Reshaping a nanobody against a Lactococcus lipoprotein

The target was an Ltp family lipoprotein from Lactococcus lactis subsp. cremoris.

Target sequence: MDGLTGNSLAQTKTAISYLYTGHMSKQGLYDQLTSEYGSQMTVDEANNAINRIDPLVNWNNLAILSAKSYRETGNLTGQALIDQLTSEYGSRFTPEQAQYGVLHIDDEVKSSAIWN

Starting nanobody, numbered sequentially along its chain: EVQLVESGGGLVQPGGSLRLSCAASGRTSSILSMAWFRQAPGQEREFVAGINLVEGITLYADSVRGRFTNSRDNSKNTLYLQMNSLRAEDTAVYYCAASKYAPNFGPVREEGFDYWGQGTLVTVSS

This is the structural model for those sequences.
């Protein structure tokens, strides 16, 4: 964020907003930013926005937050929850991130924990 | 099994409005996303609007953004499509679709939706 201006700042803010509102995986965030039904960024724009925040984001904690949402609102447990978290038609977390999210699903994790 | 029933289609003048409804029944607790698609004569079916029912994120095709609004009634598992400022090119059969997955909004593709309604016809004509 610091030192960014214009389109780069707006694009990075958009990416951050999706992490808070959608608890997205890295691949899911890329999909949302480049989608013609979403943010319509070019490949380079989306990659640049993600690269700026990637080292600062705790993707495992996003997997926890996402798992909590799908259990609480989606009524998913067990393998169905893992399938939602990993499916190309779903959240697209890595299998390791999904396993981490489910293993720690009862941990107290605040929204601010999406950052390292 | 999930059944989807669309309603609210009809004939409307350009510039007019319609509200489509999609009522979901059956094993609806397994539904994590819903969407509207449409198919005009001689065209491929295309995505119109969608919603992730868990995270609440909505998507719109560029051709309808700002004119159409998705919403839902949580108590009835009903998805609505409010269509304003209708144009002749909005003429199509509108289909409701539902998925056991909630997509993270990359390419929205028909193959990701498990259940489909029969469609409701919207005709925009003077």
């Amino acid at each position: 964020m610091d030192g960014l201006t214009g389109n780069s700042l707006a694009q990075t803010k958009t990416a951050i907003s999706y992490l808070y509102t959608g608890h997205m995986s890295k691949q899911g965030l890329y999909d949302q930013l480049t989608s013609e039904y979403g943010s319509q960024m070019t490949v380079d724009e989306a990659n640049n926005a993600i690269n700026r925040i990637d080292p600062l984001v705790n993707w495992n904690n996003l997997a926890i937050l996402s798992a909590k949402s799908y259990r609480e609102t989606g009524n998913l447990t067990g393998q169905a929850l893992i399938d939602q978290l990993t499916s190309e038609y779903g959240s697209r977390f890595t299998p390791e991130q999904a396993q981490y999210g489910v293993l720690h699903i009862d941990d107290e994790v605040k929204s601010s924990a999406i950052w390292n | 099994e999930v059944q989807l029933v669309e309603s609210g289609g009809g004939l409307v003048q350009p510039g007019g409005s319609l509200r489509l409804s999609c009522a979901a029944s059956g094993r609806t607790s397994s539904i994590l996303s819903m969407a509207w698609f449409r198919q005009a004569p001689g065209q491929e079916r295309e995505f119109v609007a969608g919603i992730n029912l868990v995270e609440g994120i909505t998507l719109y095709a560029d051709s309808v953004r700002g004119r159409f609004t998705n919403s839902r009634d949580n108590s009835k598992n009903t998805l609505y499509l409010q269509m304003n400022s209708l144009r002749a090119e909005d003429t199509a059969v509108y289909y409701c679709a539902a998925s056991k997955y909630a997509p993270n909004f990359g390419p929205v593709r028909e193959e990701g939706f498990d259940y489909w309604g029969q469609g409701t016809l919207v005709t925009v004509s003077s």

None of these binders was made or assayed, so every structure and outcome is a prediction.

1. The first round put phenylalanine in place of Tyr101 in the nanobody's CDR3, and predicted binding was improved. Both rings lay against the target's Asp83, Gln84, Ser87 and Tyr89, suggesting that the hydroxyl was dispensable. Elsewhere, the binder gained a backbone hydrogen bond to target Ser35 and gave up contacts with target Glu36 and Gln32. This design became the running best.

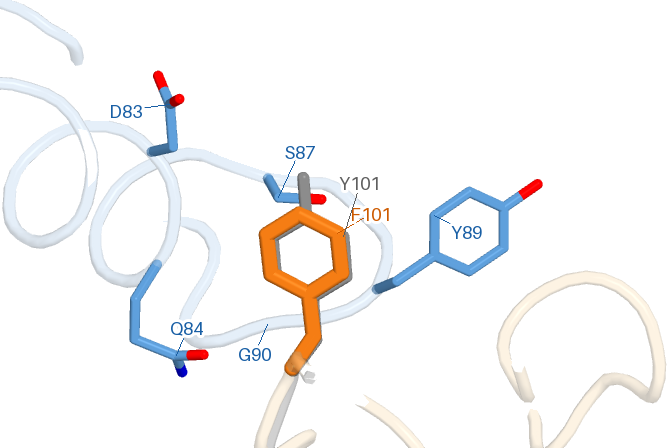
Phenylalanine (orange) in place of Tyr101 (gray), with target Asp83, Gln84, Ser87 and Tyr89 in blue. In every panel, a dashed line is a polar contact in that particular model; only those that persist from model to model count as bonds in the text.

2. Glutamate in place of Asn52 and methionine in place of Leu59, both in CDR2, came with methionine in place of Phe105 in CDR3. Predicted affinity fell sharply. Glu52 lacked the hydrogen bond that Asn52 had made to target Tyr70. Met59 still rested on target Tyr37, but Met105 only grazed target Gln32 and Ser35, without the earlier backbone bond to Ser35. The missing bonds may have mattered, although no single replacement could be blamed, and none was kept.

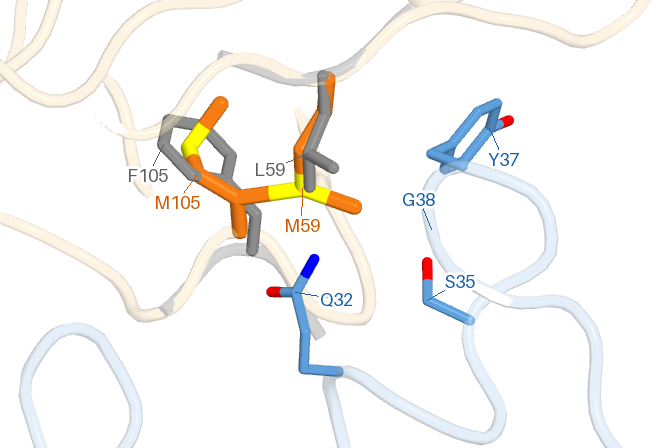
Methionines in place of Phe105 and Leu59, beside target Gln32, Ser35 and Tyr37.

3. Glycine in place of Ala102, in CDR3, was predicted to be helpful. Alanine had leaned on target Tyr70 while its backbone hydrogen-bonded to target Gln84. Glycine bonded to both through its backbone, and the binder's Glu55 also came into contact with Tyr70. Removing the methyl group probably let the loop settle into a better position for hydrogen bonding. Gly102 was carried forward.

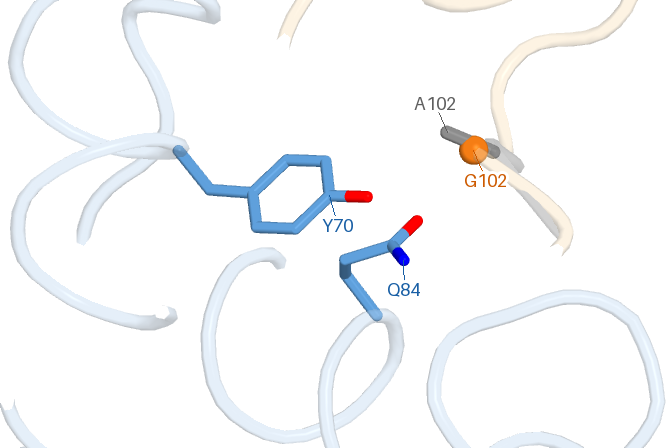
Glycine in place of Ala102, with target Tyr70 and Gln84.

4. This round combined asparagine in place of Ser29 in CDR1 with leucine in place of Phe101 and threonine in place of Gly102 in CDR3. Predicted binding was greatly reduced. Ser29 had only brushed target Gly74, whereas Phe101 and Gly102 had engaged the surface around target Gln84. The variant could not be placed reliably on the target, so its contacts offered no explanation. Losing the ring or crowding position 102 were plausible causes, and the running best stood.

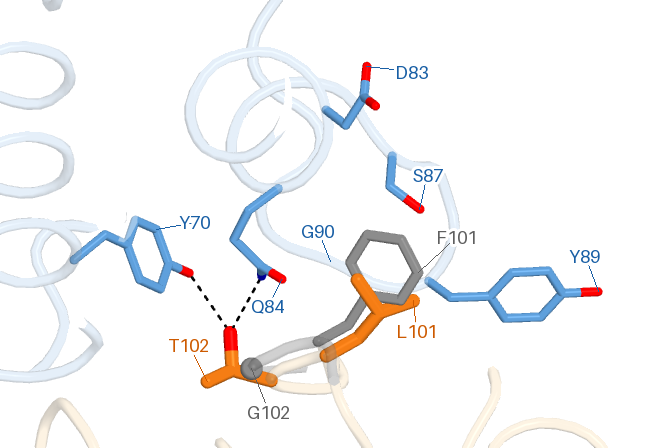
Threonine in place of Gly102 and leucine in place of Phe101, with target Tyr70, Asp83, Gln84 and Tyr89.

5. With phenylalanine in place of Glu55 in CDR2, plus alanine in place of Phe105 and serine in place of Pro107 in CDR3, predicted affinity rose. Glu55 had touched target Gly22 and Tyr70 and hydrogen-bonded to target His23. Phe55 lay against all of these and target Ser69, a patch whose aromatic side chains plausibly welcomed another ring. Ala105 kept the backbone bond to target Ser35 and met target Gln32, while position 107 shifted from target Asp31 to Tyr89.

The binder's Leu32, Ile57 and Tyr60 also gained contacts with target Gln84, Tyr18 and Tyr37, respectively, though others disappeared, including the bond from Gly102 to target Tyr70. The credit belonged to the three replacements as a group, and all entered the running best.

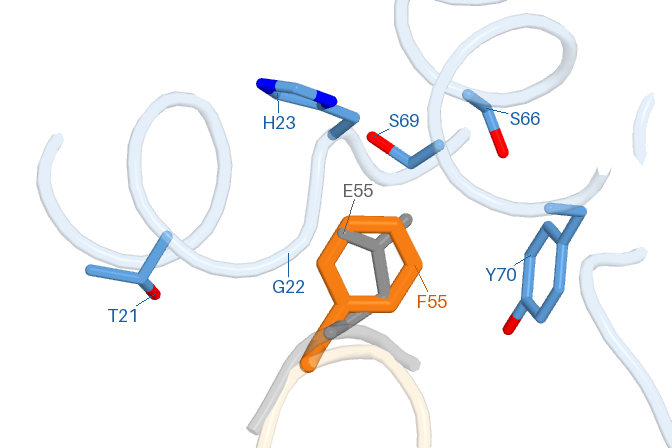
Phenylalanine in place of Glu55, near target Gly22, His23, Ser69 and Tyr70.

6. Glutamine in place of Val54, in CDR2, was predicted to be very harmful. Valine had nestled against target Ser69, Tyr70 and Thr73. Glutamine stayed on Tyr70 and added hydrogen bonds to Thr73 and the Ser69 backbone, but binder Asn52 lost its bond to Tyr70, and binder Leu32 left target Gly74 and Leu76. The longer polar side chain seemed to gain its bonds at its neighbours' expense, and Val54 stayed.

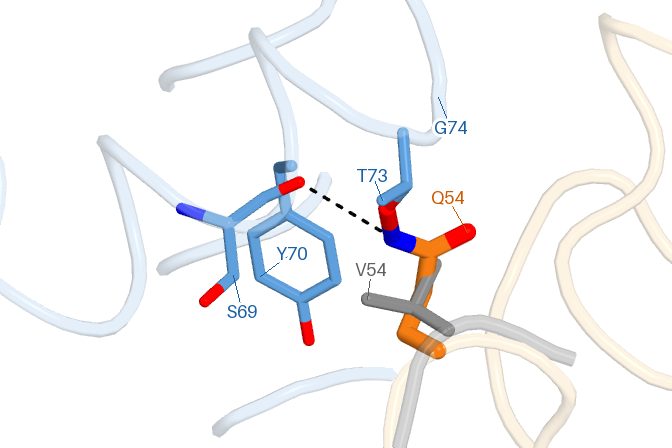
Glutamine in place of Val54, with target Ser69, Tyr70 and Thr73.

7. Tyrosine in place of Leu59 in CDR2 was joined by lysines in place of Arg109 and Gly112 in CDR3, and predicted binding was reduced. Tyr59 kept the contact with target Tyr37 and added a hydrogen bond to target Gln32. Lys109 lost arginine's bond to target Tyr89, while Lys112 formed one. However, binder Leu32 slipped from target Tyr70 and Leu76, and binder Asn52 no longer bonded to Tyr70. Those losses may have outweighed the gains, and the set was dropped.

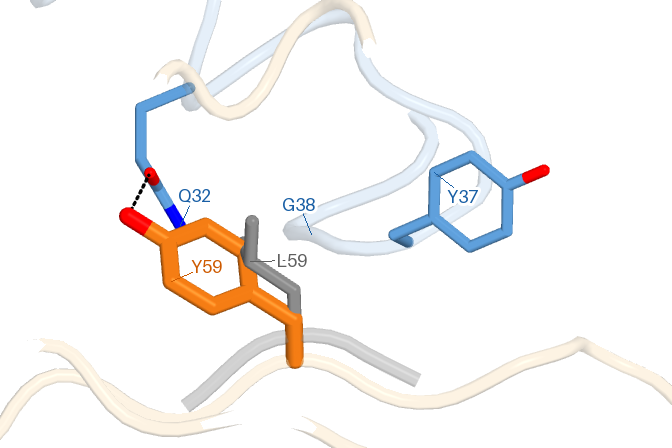
Tyrosine in place of Leu59, beside target Gln32, Tyr37 and Gly38.

8. Predicted affinity fell steeply with serine in place of Ile57, in CDR2. Isoleucine had rested on target Tyr18, whereas serine found no lasting partner, and the backbone bond between binder Asn104 and target Tyr89 also vanished. Serine was probably too small and polar to fill the same space. The running best kept Ile57.

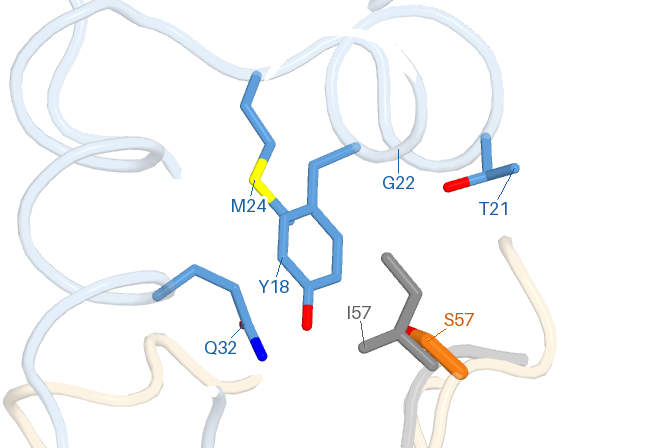
Serine in place of Ile57, with target Tyr18, Thr21 and Met24.

9. Tyrosine in place of Ile57 was predicted to be strongly harmful as well. The ring met target Met24 instead of Tyr18, and binder Asn52 lost its bond to target Tyr70. Taken with the serine result, this suggested a site suited to a medium-sized aliphatic side chain, where extra bulk was no substitute for shape. Isoleucine again remained.

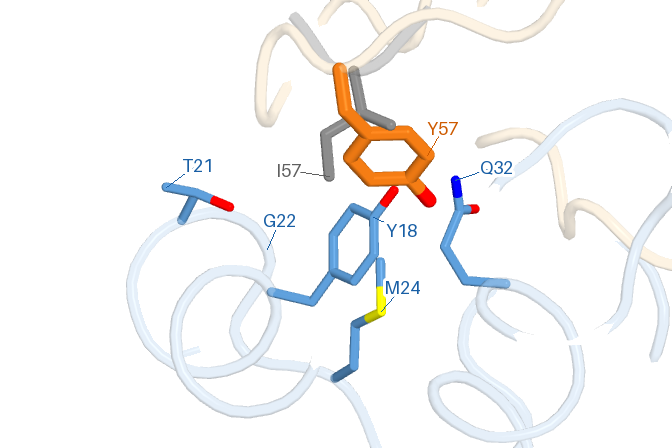
Tyrosine in place of Ile57, with target Tyr18, Thr21 and Met24.

10. With phenylalanine in place of Glu111, in CDR3, predicted affinity fell. Glutamate had only skimmed target Tyr89, and phenylalanine made no consistent contact. Binder Phe55 gained target Ser66, but binder Leu32 lost target Tyr70 and Leu76, and the bond from binder Asn52 to Tyr70 broke. A peripheral replacement had apparently disturbed the wider fit, and it was discarded.

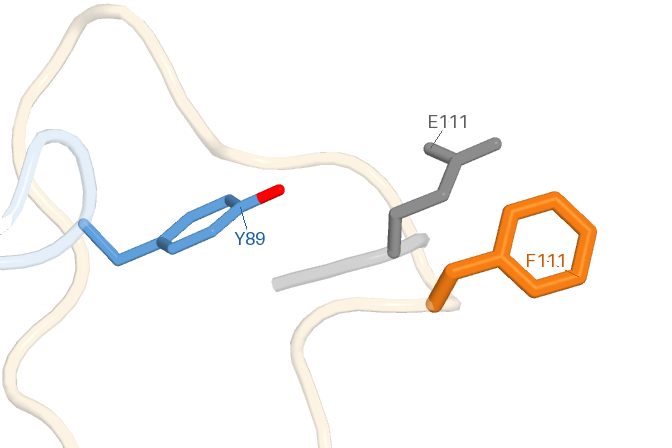
Phenylalanine in place of Glu111, near target Tyr89.

11. Leucine in place of Asn104, in CDR3, greatly reduced predicted binding. Asparagine had hydrogen-bonded to target Asp31 and the Gly90 backbone, while its own backbone paired with that of target Tyr89. Leucine touched only target Ser91, and the binder's Asn52 and Gly102 lost their bonds to target Tyr70 and Gln84. A hydrophobic side chain probably fitted poorly beside a carboxylate and exposed backbone groups. Asn104 was retained.

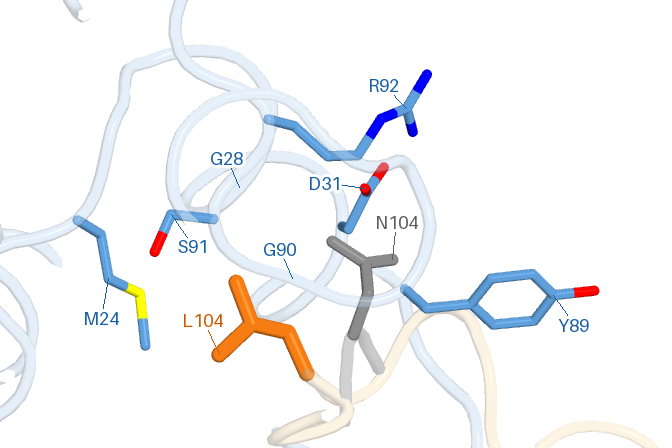
Leucine in place of Asn104, among target Asp31, Tyr89, Gly90 and Ser91.

12. Arginine in place of Phe55, in CDR2, brought a large fall in predicted affinity. Arginine hydrogen-bonded to target His23 and the backbones of target Tyr20 and Thr21, but abandoned the ring's contacts with target Ser69 and Tyr70. Binder Leu32 also lost target Gly74. The new bonds likely failed to repay the lost packing and the cost of drawing a charge out of water. Phe55 stayed.

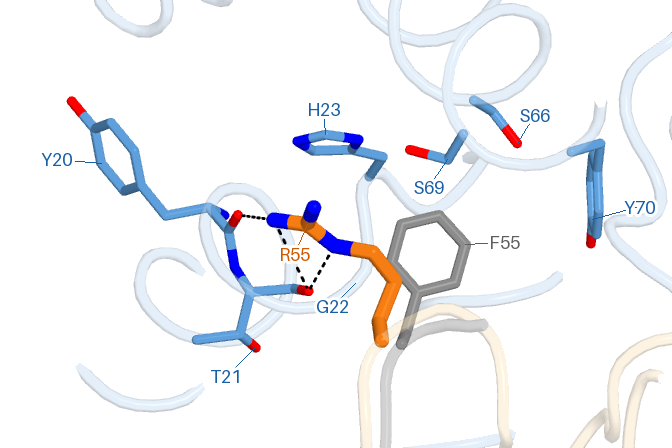
Arginine in place of Phe55, with target Tyr20, Thr21, His23, Ser69 and Tyr70.

13. Serine in place of Asn104 was predicted to be harmless, with modelled binding about unchanged. Serine sat against target Gly28 and made none of asparagine's hydrogen bonds. Binder Glu111 settled onto target Tyr89, while binder Arg109 lost its bond there and binder Ile57 left target Tyr18. Asparagine's network thus appeared dispensable when the substitute was small and polar, and the lost Tyr18 contact alone seemed unlikely to explain rounds 8 and 9. The running best did not change.

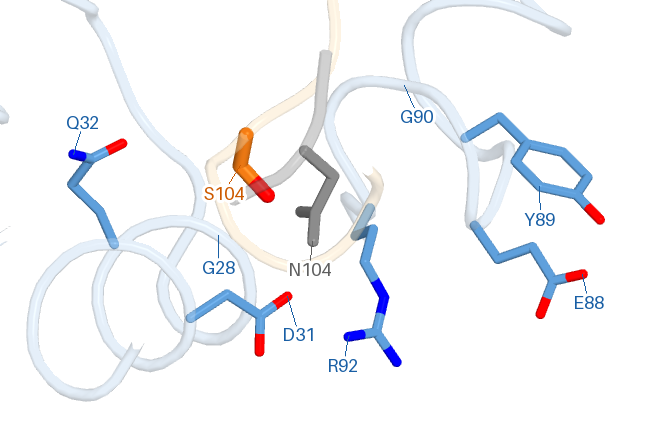
Serine in place of Asn104, among target Gly28, Asp31, Tyr89 and Gly90.

14. CDR3 received tyrosine in place of Gly106, lysine in place of Ser107 and tyrosine in place of Val108, and predicted binding was reduced. Tyr106, like glycine, scarcely reached target Asp31 and Ser35. Lys107 lost serine's contact with target Tyr89, and Tyr108 lost valine's with target Tyr37. Despite gains at target Glu88 and Gly90, the binder's Leu32 and Asn52 again lost contacts. The combined bulk may have been too much for this stretch, and none of the replacements was kept.

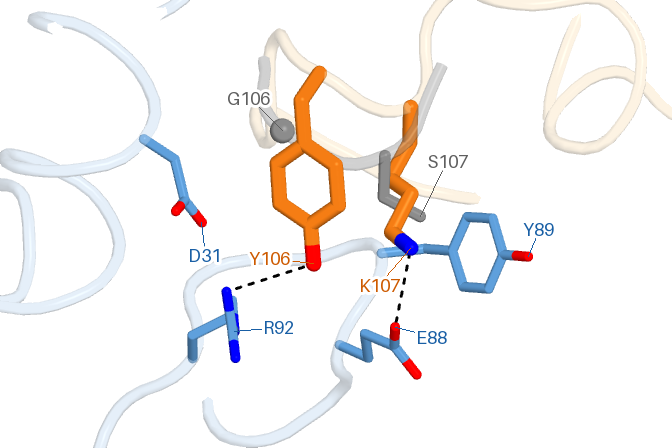
Lysine in place of Ser107 and tyrosine in place of Gly106, near target Asp31, Glu88, Tyr89 and Arg92.

15. Isoleucine in place of Asn104 was predicted to be harmful. It touched target Met24 rather than Asp31, Tyr89 and Gly90, and the binder's Asn52, Ile57 and Ala105 lost their links to target Tyr70, Tyr18 and Ser35, respectively. The penalty was milder than leucine's, but with serine tolerated, both pointed to hydrophobic bulk as the likely problem. Asn104 remained.

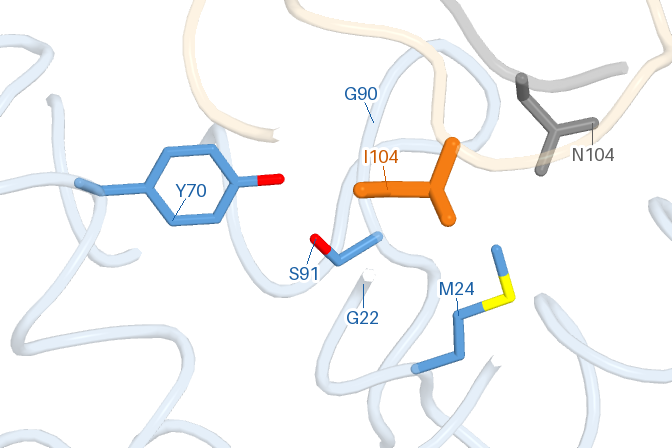
Isoleucine in place of Asn104, with the earlier binder overlaid on the new pose, near target Met24, Gly90 and Ser91.

The best design overall came from round 5 and carried Phe55, Phe101, Gly102, Ala105 and Ser107. Its predicted binding was greatly improved over the start, and its interface was modelled with confidence.

Final nanobody: EVQLVESGGGLVQPGGSLRLSCAASGRTSSILSMAWFRQAPGQEREFVAGINLVFGITLYADSVRGRFTNSRDNSKNTLYLQMNSLRAEDTAVYYCAASKFGPNAGSVREEGFDYWGQGTLVTVSS

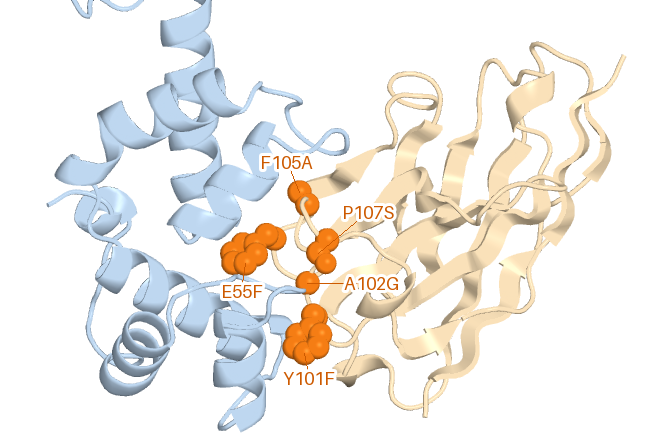
The whole final complex, with the target pale blue, the binder pale orange and the side chains that differ from the start as orange spheres.

The predictions favored a binder that gathered around target Tyr70, using Leu32, a compact hydrophobic Val54, an aromatic Phe55 and a hydrogen bond from Asn52. Every variant that lost this bond had reduced predicted binding, although the loss may have been a sign of a shifted fit rather than its cause. Nearby, binder position 57 did best with isoleucine, while the binder's Phe47, Leu59, Ala61 and Val108 supplied a nonpolar surface for target Tyr37.

In CDR3, the predictions favored phenylalanine at 101 against target Gln84 and Tyr89, glycine at 102, and a small polar residue, asparagine or serine, at 104. Small side chains at 105 and 107 were supported only as part of a group. The predictions argued against long polar or charged residues at 54 and 55, serine or tyrosine at 57, branched hydrophobic residues at 104, combined bulk across 106 to 108, and phenylalanine at 111. Extra hydrogen bonds were a poor trade when they came with looser packing around target Tyr70.